# Designing a minibinder for an antibiotic biosynthesis monooxygenase

Our target was an antibiotic biosynthesis monooxygenase from Ktedonobacteria.

Target sequence: MMQRNDNEVTEDKVTLPPVVLINVFEVPIEKGSAFVEWWKQSSEALKKEAGFIDAKLHRSLQPGARFQFINIAHWETAESLELARTKNQEVLQSLTPGRGTPALYEITAQY

Starting binder sequence: SPISPEEARKAKARMAQLASAARNGGDLTPDQRRRIELSFRILASILRAPGFDAPPESLLEPN

The two are predicted to dock like this:
């Protein structure tokens, strides 16, 4: 309950932890480079939007993995993510070399 | 800051797309349907907060 400083304006504004978007992608092995380029182009639009925190594309290290890539992104709120995706729908709906299965998560524990 | 009229139009158009997917997605898993419905409801909330009309939730249901 105790404030650190009555004059401090930088009180934490986090009422909820960030939301996590995890998108698992089935991508044929031979299309990996084209998929990474598609992801980079899509991310250029999204990273400029209010509420964007970060995004990292991960390539599987396991031979023959069904999900060659997994994107993990953090957004301040589900609302900011949904508005950002809506504003950039044309770029996000461009032809992708793979199939994504997205879902939203919250951080429930961390170390 | 509040969403623009253009952003509101895009949100409404996306809500219509999501509703169509929910009605016409005979092969949707329960998780896929829940994701569509969540996105729809988040966009409705975004529209209603500054006072825009939002498409009704009944659009998620078949006729």
């Amino acid at each position: 309950m105790m404030q650190r400083n009555d004059n401090e304006v930088t009180e934490d504004k986090v009422t909820l932890p960030p939301v996590v978007l995890i998108n698992v992608f089935e991508v044929p092995i031979e299309k990996g480079s084209a998929f990474v380029e598609w992801w980079k182009q899509s991310s250029e639009a999204l990273k400029k939007e209010a509420g964007f925190i970060d995004a990292k594309l991960h390539r599987s290290l396991q031979p023959g993995a069904r999900f060659q890539f997994i994107n993990i992104a953090h957004w301040e709120t589900a609302e900011s993510l949904e508005l950002a995706r809506t504003k950039n729908q044309e770029v996000l709906q461009s032809l992708t070399p793979g199939r994504g299965t997205p879902a939203l998560y919250e951080i429930t524990a961390q170390y | 800051s509040p969403i623009s009229p253009e952003e509101a139009r895009k949100a409404k158009a996306r809500m219509a797309q999501l509703a169509s997917a929910a009605r016409n997605g005979g092969d949707l898993t329960p998780d896929q349907r829940r994701r569509i419905e969540l996105s729809f409801r988040i966009l409705a909330s975004i529209l209603r907060a500054p006072g825009f009309d939002a498409p009704p939730e009944s659009l998620l249901e078949p006729n």

Every structure and outcome here came from computation, and none was measured at the bench.

## The binder's helices and the target's helical face

We begin on the binder's second helix with the mutation I42S. The original isoleucine rested against the target's A78, E79 and E82. With serine in its place, predicted affinity fell, and the starting design remained the incumbent, our best design so far. The candidate could not be placed on the target with confidence, so we had no new contacts to inspect. A small, polar serine probably could not cover the surface that isoleucine had.

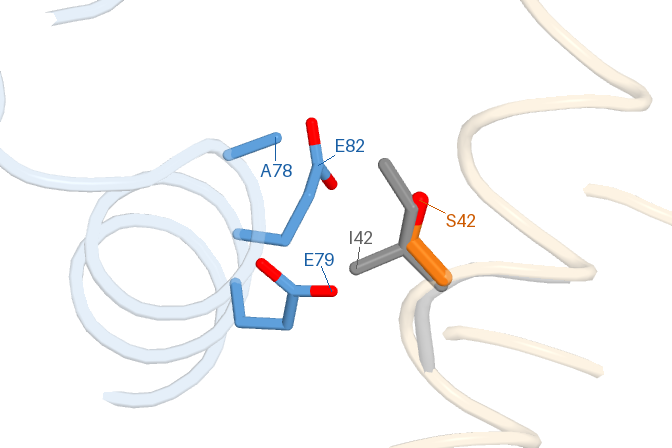
I42S is overlaid on the incumbent's pose near target A78, E79 and E82, with the old side chain in gray, the new one in orange and target residues in blue. The close-ups each come from a single predicted structure, whose polar contacts are dashed; some don't hold up in repeat predictions, and the text doesn't count them.

Over on the first helix, K10R replaced a lysine that only grazed the target's T86 and K87. This candidate was predicted to bind more weakly, and its position on the target was uncertain. Arginine kept the positive charge, so perhaps the shape or flexibility of lysine mattered, though such faint contacts explained little.

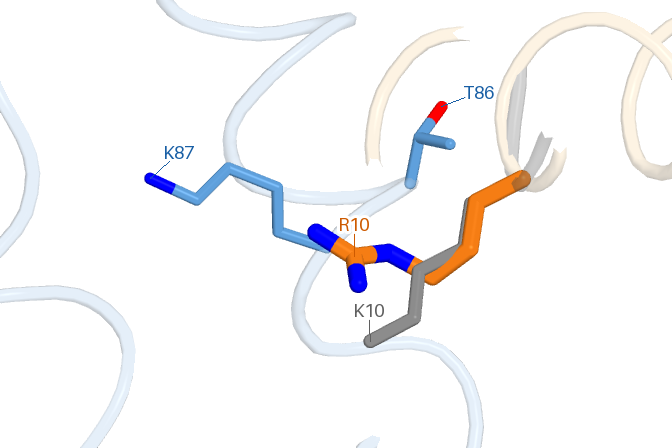
K10R is superimposed on the incumbent's pose beside target T86 and K87.

Farther along that helix, the binder's Q17 made a hydrogen bond to the target's Q89. What did Q17L do? It was predicted to weaken binding, and no reliable complex emerged. A leucine side chain cannot form hydrogen bonds, so the loss of that polar link was a plausible cause.

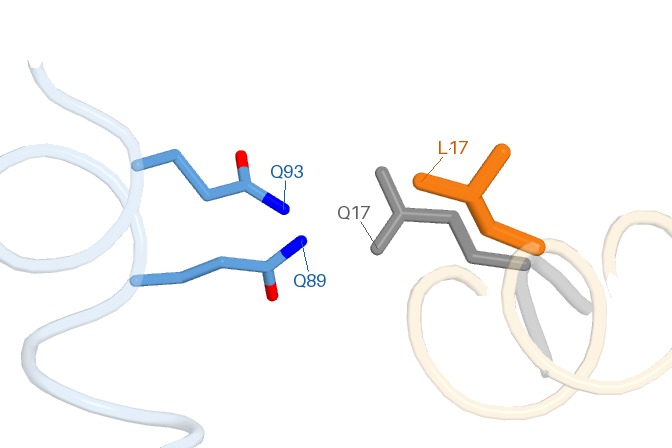
Q17L is laid onto the incumbent's pose, with target Q89 and Q93 drawn.

The mutation K10Q brought us back to the lysine that brushed the target's T86 and K87, this time exchanging it for a neutral amide. Predicted affinity fell, and the starting design stayed in place. Again there was no trustworthy pose. Taken together with the arginine result, this suggested that a long polar side chain, charged or not, was not enough to stand in for lysine.

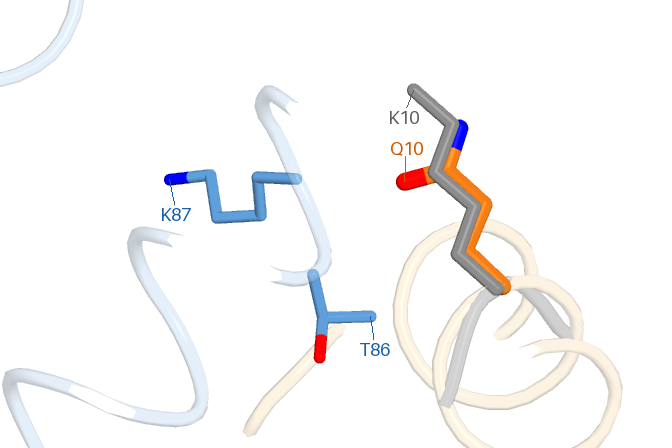
K10Q appears on the incumbent's pose next to target T86 and K87.

Now consider L38F, on the second helix, where the leucine only just reached L104 on a strand of the target. This candidate was predicted to bind much more tightly and became the incumbent. The new F38 sat firmly against the target's L104. Most likely the larger ring bridged a gap that leucine had left, burying more hydrophobic surface on both partners.

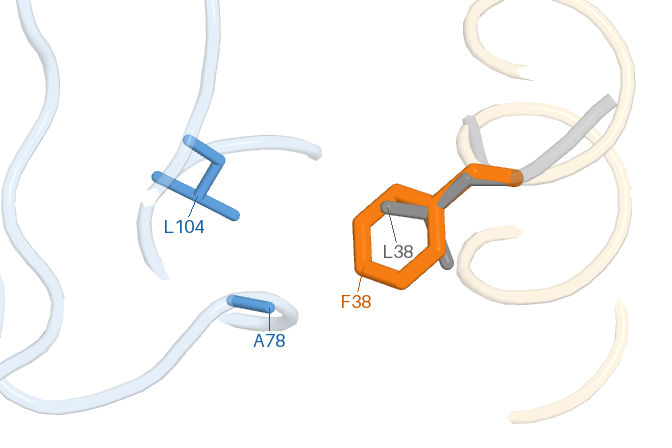
L38F is shown with target A78 and L104.

With F38 carried forward, I42T changed the isoleucine lying against the target's A78, E79 and E82. The mutation was predicted to weaken binding and was dropped. Threonine still met both glutamates, but the contact with A78 was gone. Threonine branches as isoleucine does, yet it is shorter and carries a hydroxyl, so the site seemed to need nonpolar reach as well as branching.

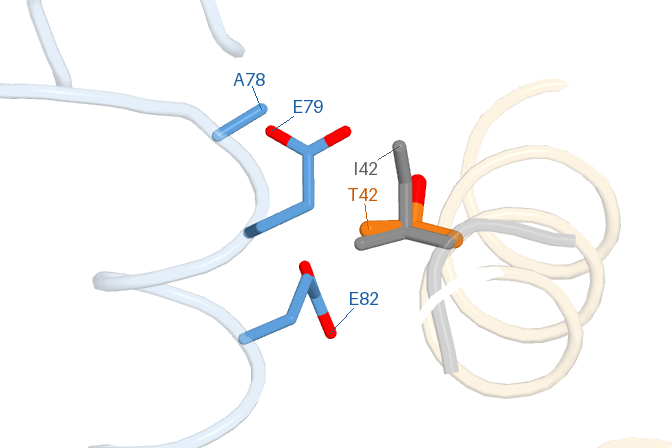
I42T is shown among target A78, E79 and E82.

The next candidate, K10T, put a threonine in place of the lysine at the fringe of the target's T86 and K87. Predicted affinity fell sharply, and the binder had no dependable placement. Threonine tends to be unfavorable in helices, which may have contributed, but that would not account for arginine or glutamine. All three pointed to something particular about lysine that the contacts did not reveal.

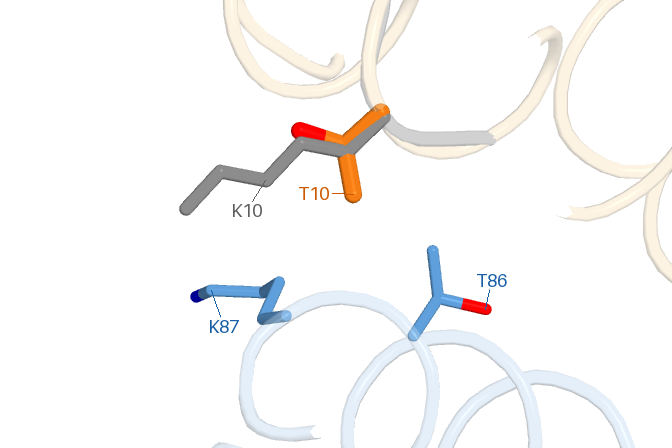
K10T is overlaid on the incumbent's pose by target T86 and K87.

Three mutations then came together on the second helix: I42R, S45N and I46R. The binder's I42 had lain against target A78, E79 and E82, while S45 skimmed E79 and I46 leaned on it. The combination was predicted to bind far more weakly, and it gave no convincing complex. Arginines facing glutamates look attractive on paper, but a glutamate also has a hydrocarbon stem, and the isoleucines may have offered a close fit that opposite charges could not replace. We could not assign the loss to any one mutation.

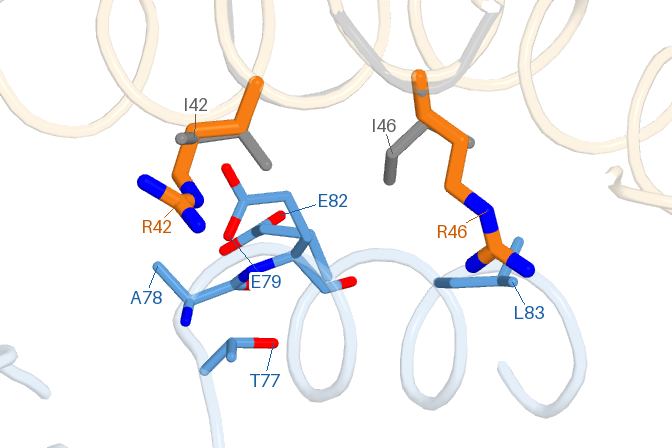
I42R and I46R are superimposed on the incumbent's pose with target T77, A78, E79, E82 and L83.

Back on the first helix, A11V enlarged an alanine that made only glancing contact with the target's T86. Predicted affinity rose, and V11 joined F38 in the incumbent. Valine lightly touched the target's L83 as well as T86. Its extra methyl groups may have filled a little empty space, although both contacts were marginal.

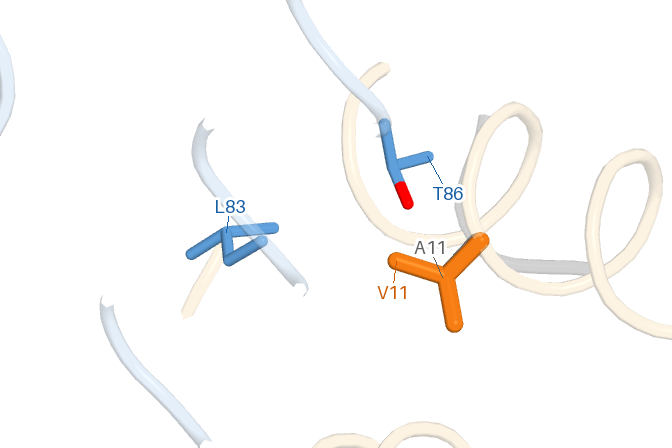
A11V is shown beside target L83 and T86.

## The target's strands and the rim of the interface

Another candidate combined P30D, R35A and E61R. Of the old binder residues, only R35 had a consistent partner, making a hydrogen bond to the backbone of the target's P102. Together, the mutations were predicted to strengthen binding, and all three were carried forward. None of the new residues held a lasting contact with the target, so the contacts left the gain unexplained, and no single mutation could take the credit. We learned only that the arginine's hydrogen bond was dispensable in this combination.

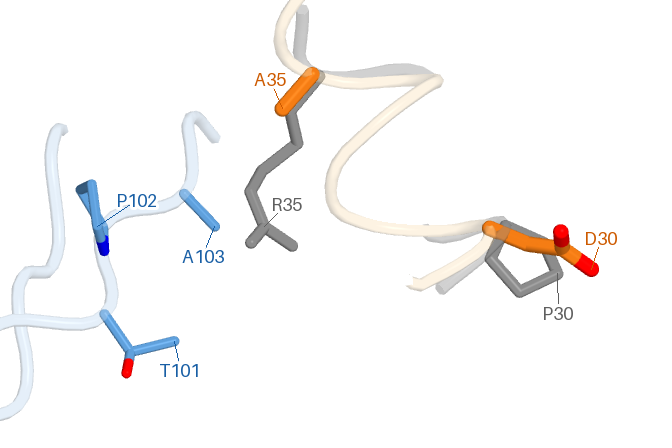
R35A and P30D are shown with target T101, P102 and A103.

Next came V11A, F38W and L43A, again as a group. The valine had brushed target L83 and T86, the phenylalanine had pressed on target L104, and the leucine had rested on target E82. Predicted affinity fell steeply, so the incumbent stood. The bound arrangement was too uncertain to read. The alanines removed nonpolar bulk, and tryptophan may have been too large for its site, but these effects could not be separated.

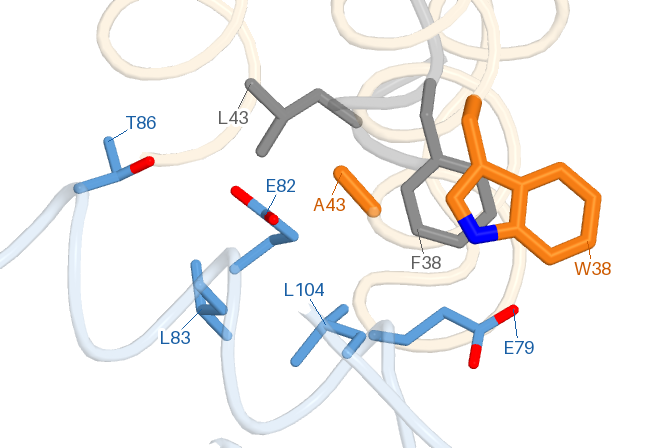
F38W and L43A are laid onto the incumbent's pose with target E79, E82, L83, T86 and L104.

Near the binder's amino terminus, P2K replaced a loop proline that had no regular contact with the target. This candidate was predicted to bind more weakly and was set aside. The lysine found no stable partner either, and the neighboring binder residue, I3, lost its contact with the target's L83. Proline restricts the backbone, so it may have served the interface indirectly by holding I3 in position.

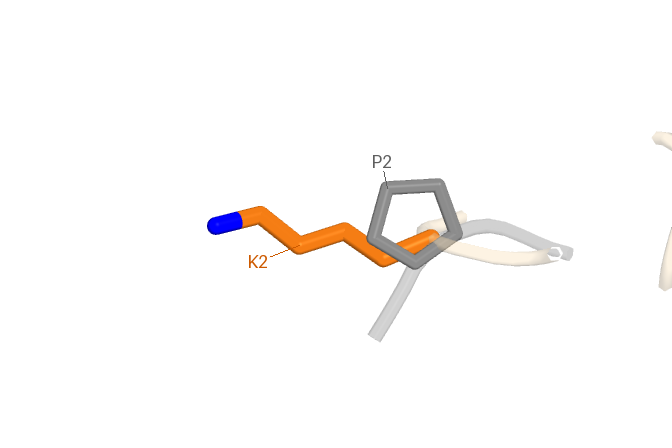
P2K is shown with no target residue near enough to be drawn.

What about E7Q? This glutamate on the binder's first helix lay against the target's K87 and formed a salt bridge with it. With the neutral amide, predicted affinity rose, and the candidate became the incumbent. Q7 itself kept no persistent contact with the target. Elsewhere, however, the binder's Q32 settled against target T101 and hydrogen-bonded to it, and the binder's A35 came to rest on target P102. One reading was that releasing the salt bridge let the binder sit more closely against the target's strand.

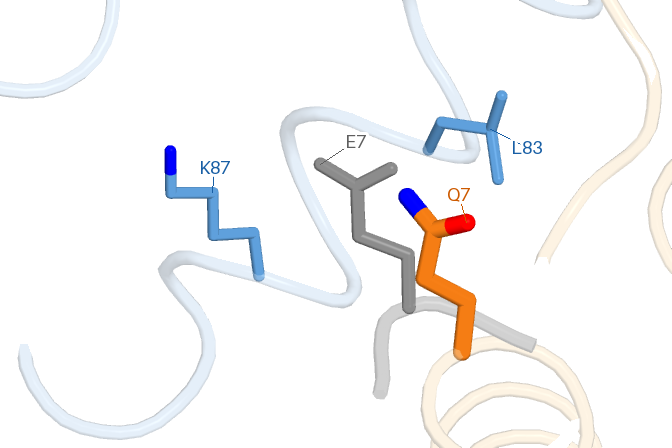
E7Q is shown near target L83 and K87.

## The middle of the binder's second helix

The mutation F38Y added a hydroxyl to the ring that sat against the target's L104. It was predicted to weaken binding greatly, and phenylalanine was retained. Tyrosine still lay against L104, so the contacts alone did not account for the difference. Possibly the hydroxyl was crowded, or was shielded from water without a hydrogen-bonding partner. That would fit a site that favored more bulk than leucine offered, provided it was nonpolar.

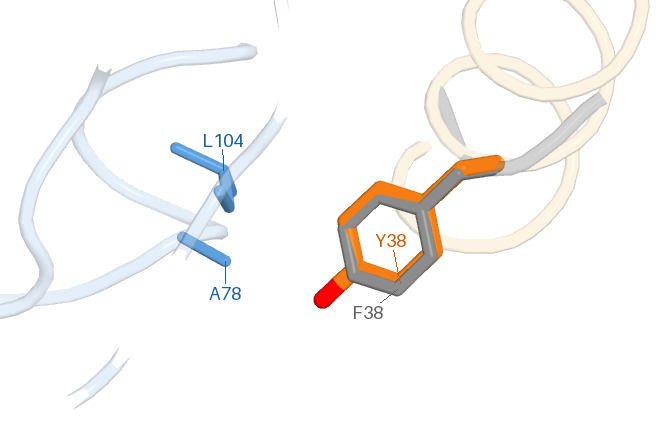
F38Y is shown alongside target A78 and L104.

With I42Y, an aromatic ring replaced the isoleucine nestled among the target's A78, E79 and E82. The candidate was predicted to bind much more weakly than the incumbent, and no credible pose was found. Tyrosine may simply not have fitted. Since the smaller serine and threonine had also lost ground, the site appeared to prefer a nonpolar side chain of about isoleucine's size.

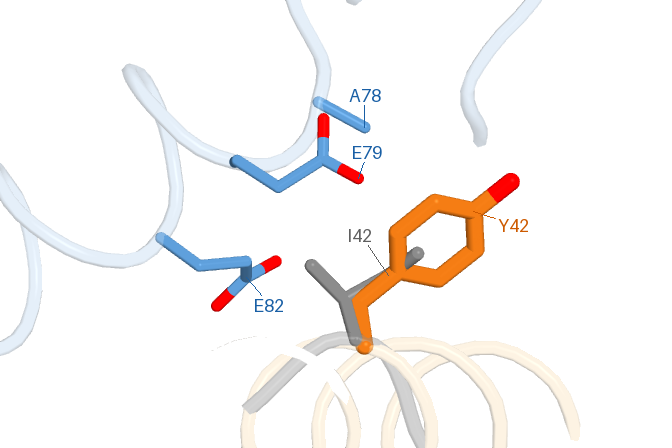
I42Y is overlaid on the incumbent's pose among target A78, E79 and E82.

One helical turn away, S39V replaced a serine that hydrogen-bonded to the target's E82. Predicted affinity fell a long way, leaving the incumbent unchanged. The candidate's placement was unresolved. Valine has no hydroxyl to offer the carboxylate, so it probably removed the hydrogen bond while pushing extra nonpolar bulk toward a charged group.

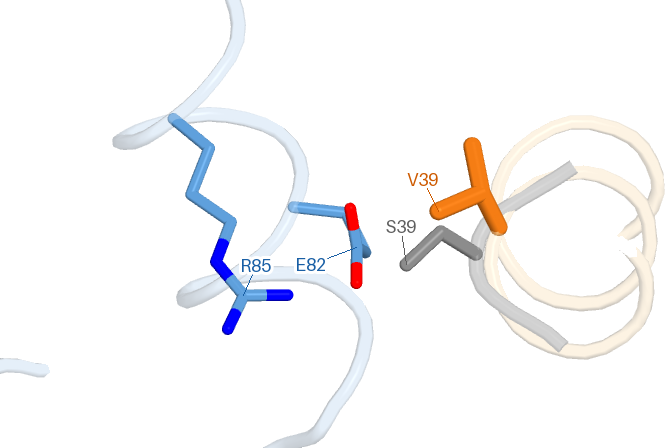
S39V is superimposed on the incumbent's pose beside target E82 and R85.

## The interface as a whole

The best design overall was the incumbent established by E7Q. It carried E7Q, A11V, P30D, R35A, L38F and E61R, and it was predicted to bind far more tightly than the starting design, with a confidently modelled interface.

Final binder sequence: SPISPEQARKVKARMAQLASAARNGGDLTDDQRRAIEFSFRILASILRAPGFDAPPESLLRPN

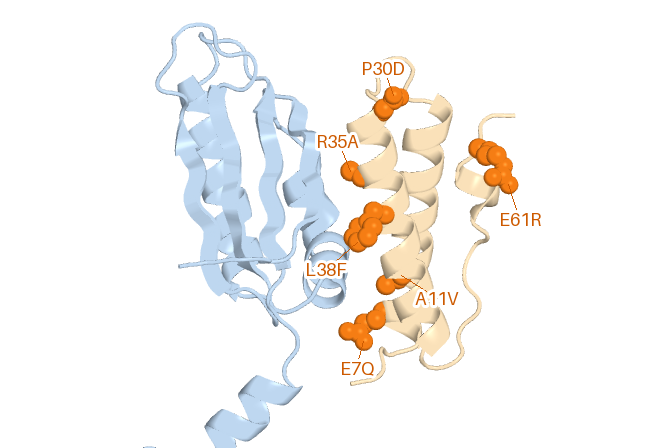
The whole final complex is shown with the target in pale blue, the binder in pale orange and the side chains that differ from the start as orange spheres.

So what did this target want from a binder? The predictions favored a second helix with closely fitted nonpolar side chains: phenylalanine at 38 against target L104, and isoleucine at 42 against target A78, E79 and E82. Among them they favored a small hydrogen-bond donor, serine at 39, facing target E82. The binder's L43 extended this surface onto target E82, and its I46 onto target E79 and L83, though neither was tested alone.

Around that center, the favored design met the target's strand through the binder's D27, Q32 and A35, which respectively made a salt bridge with R99, a hydrogen bond with T101 and a nonpolar contact with P102. On the helical face, the binder's I3 lay against target L83 and its R14 against target T86. The predictions also preferred proline at binder position 2, glutamine over glutamate at 7, lysine at 10 and valine over alanine at 11.

As for what to avoid in the binder, the predictions argued against tyrosine at 38, small polar residues or a bulky tyrosine at 42, and the combined mutation that put arginines at 42 and 46. They also disfavored trading the hydrogen-bonding side chains at 17 and 39 for hydrophobic ones. Added nonpolar bulk was favored at 11 and 38, where the original side chains had only just reached the target.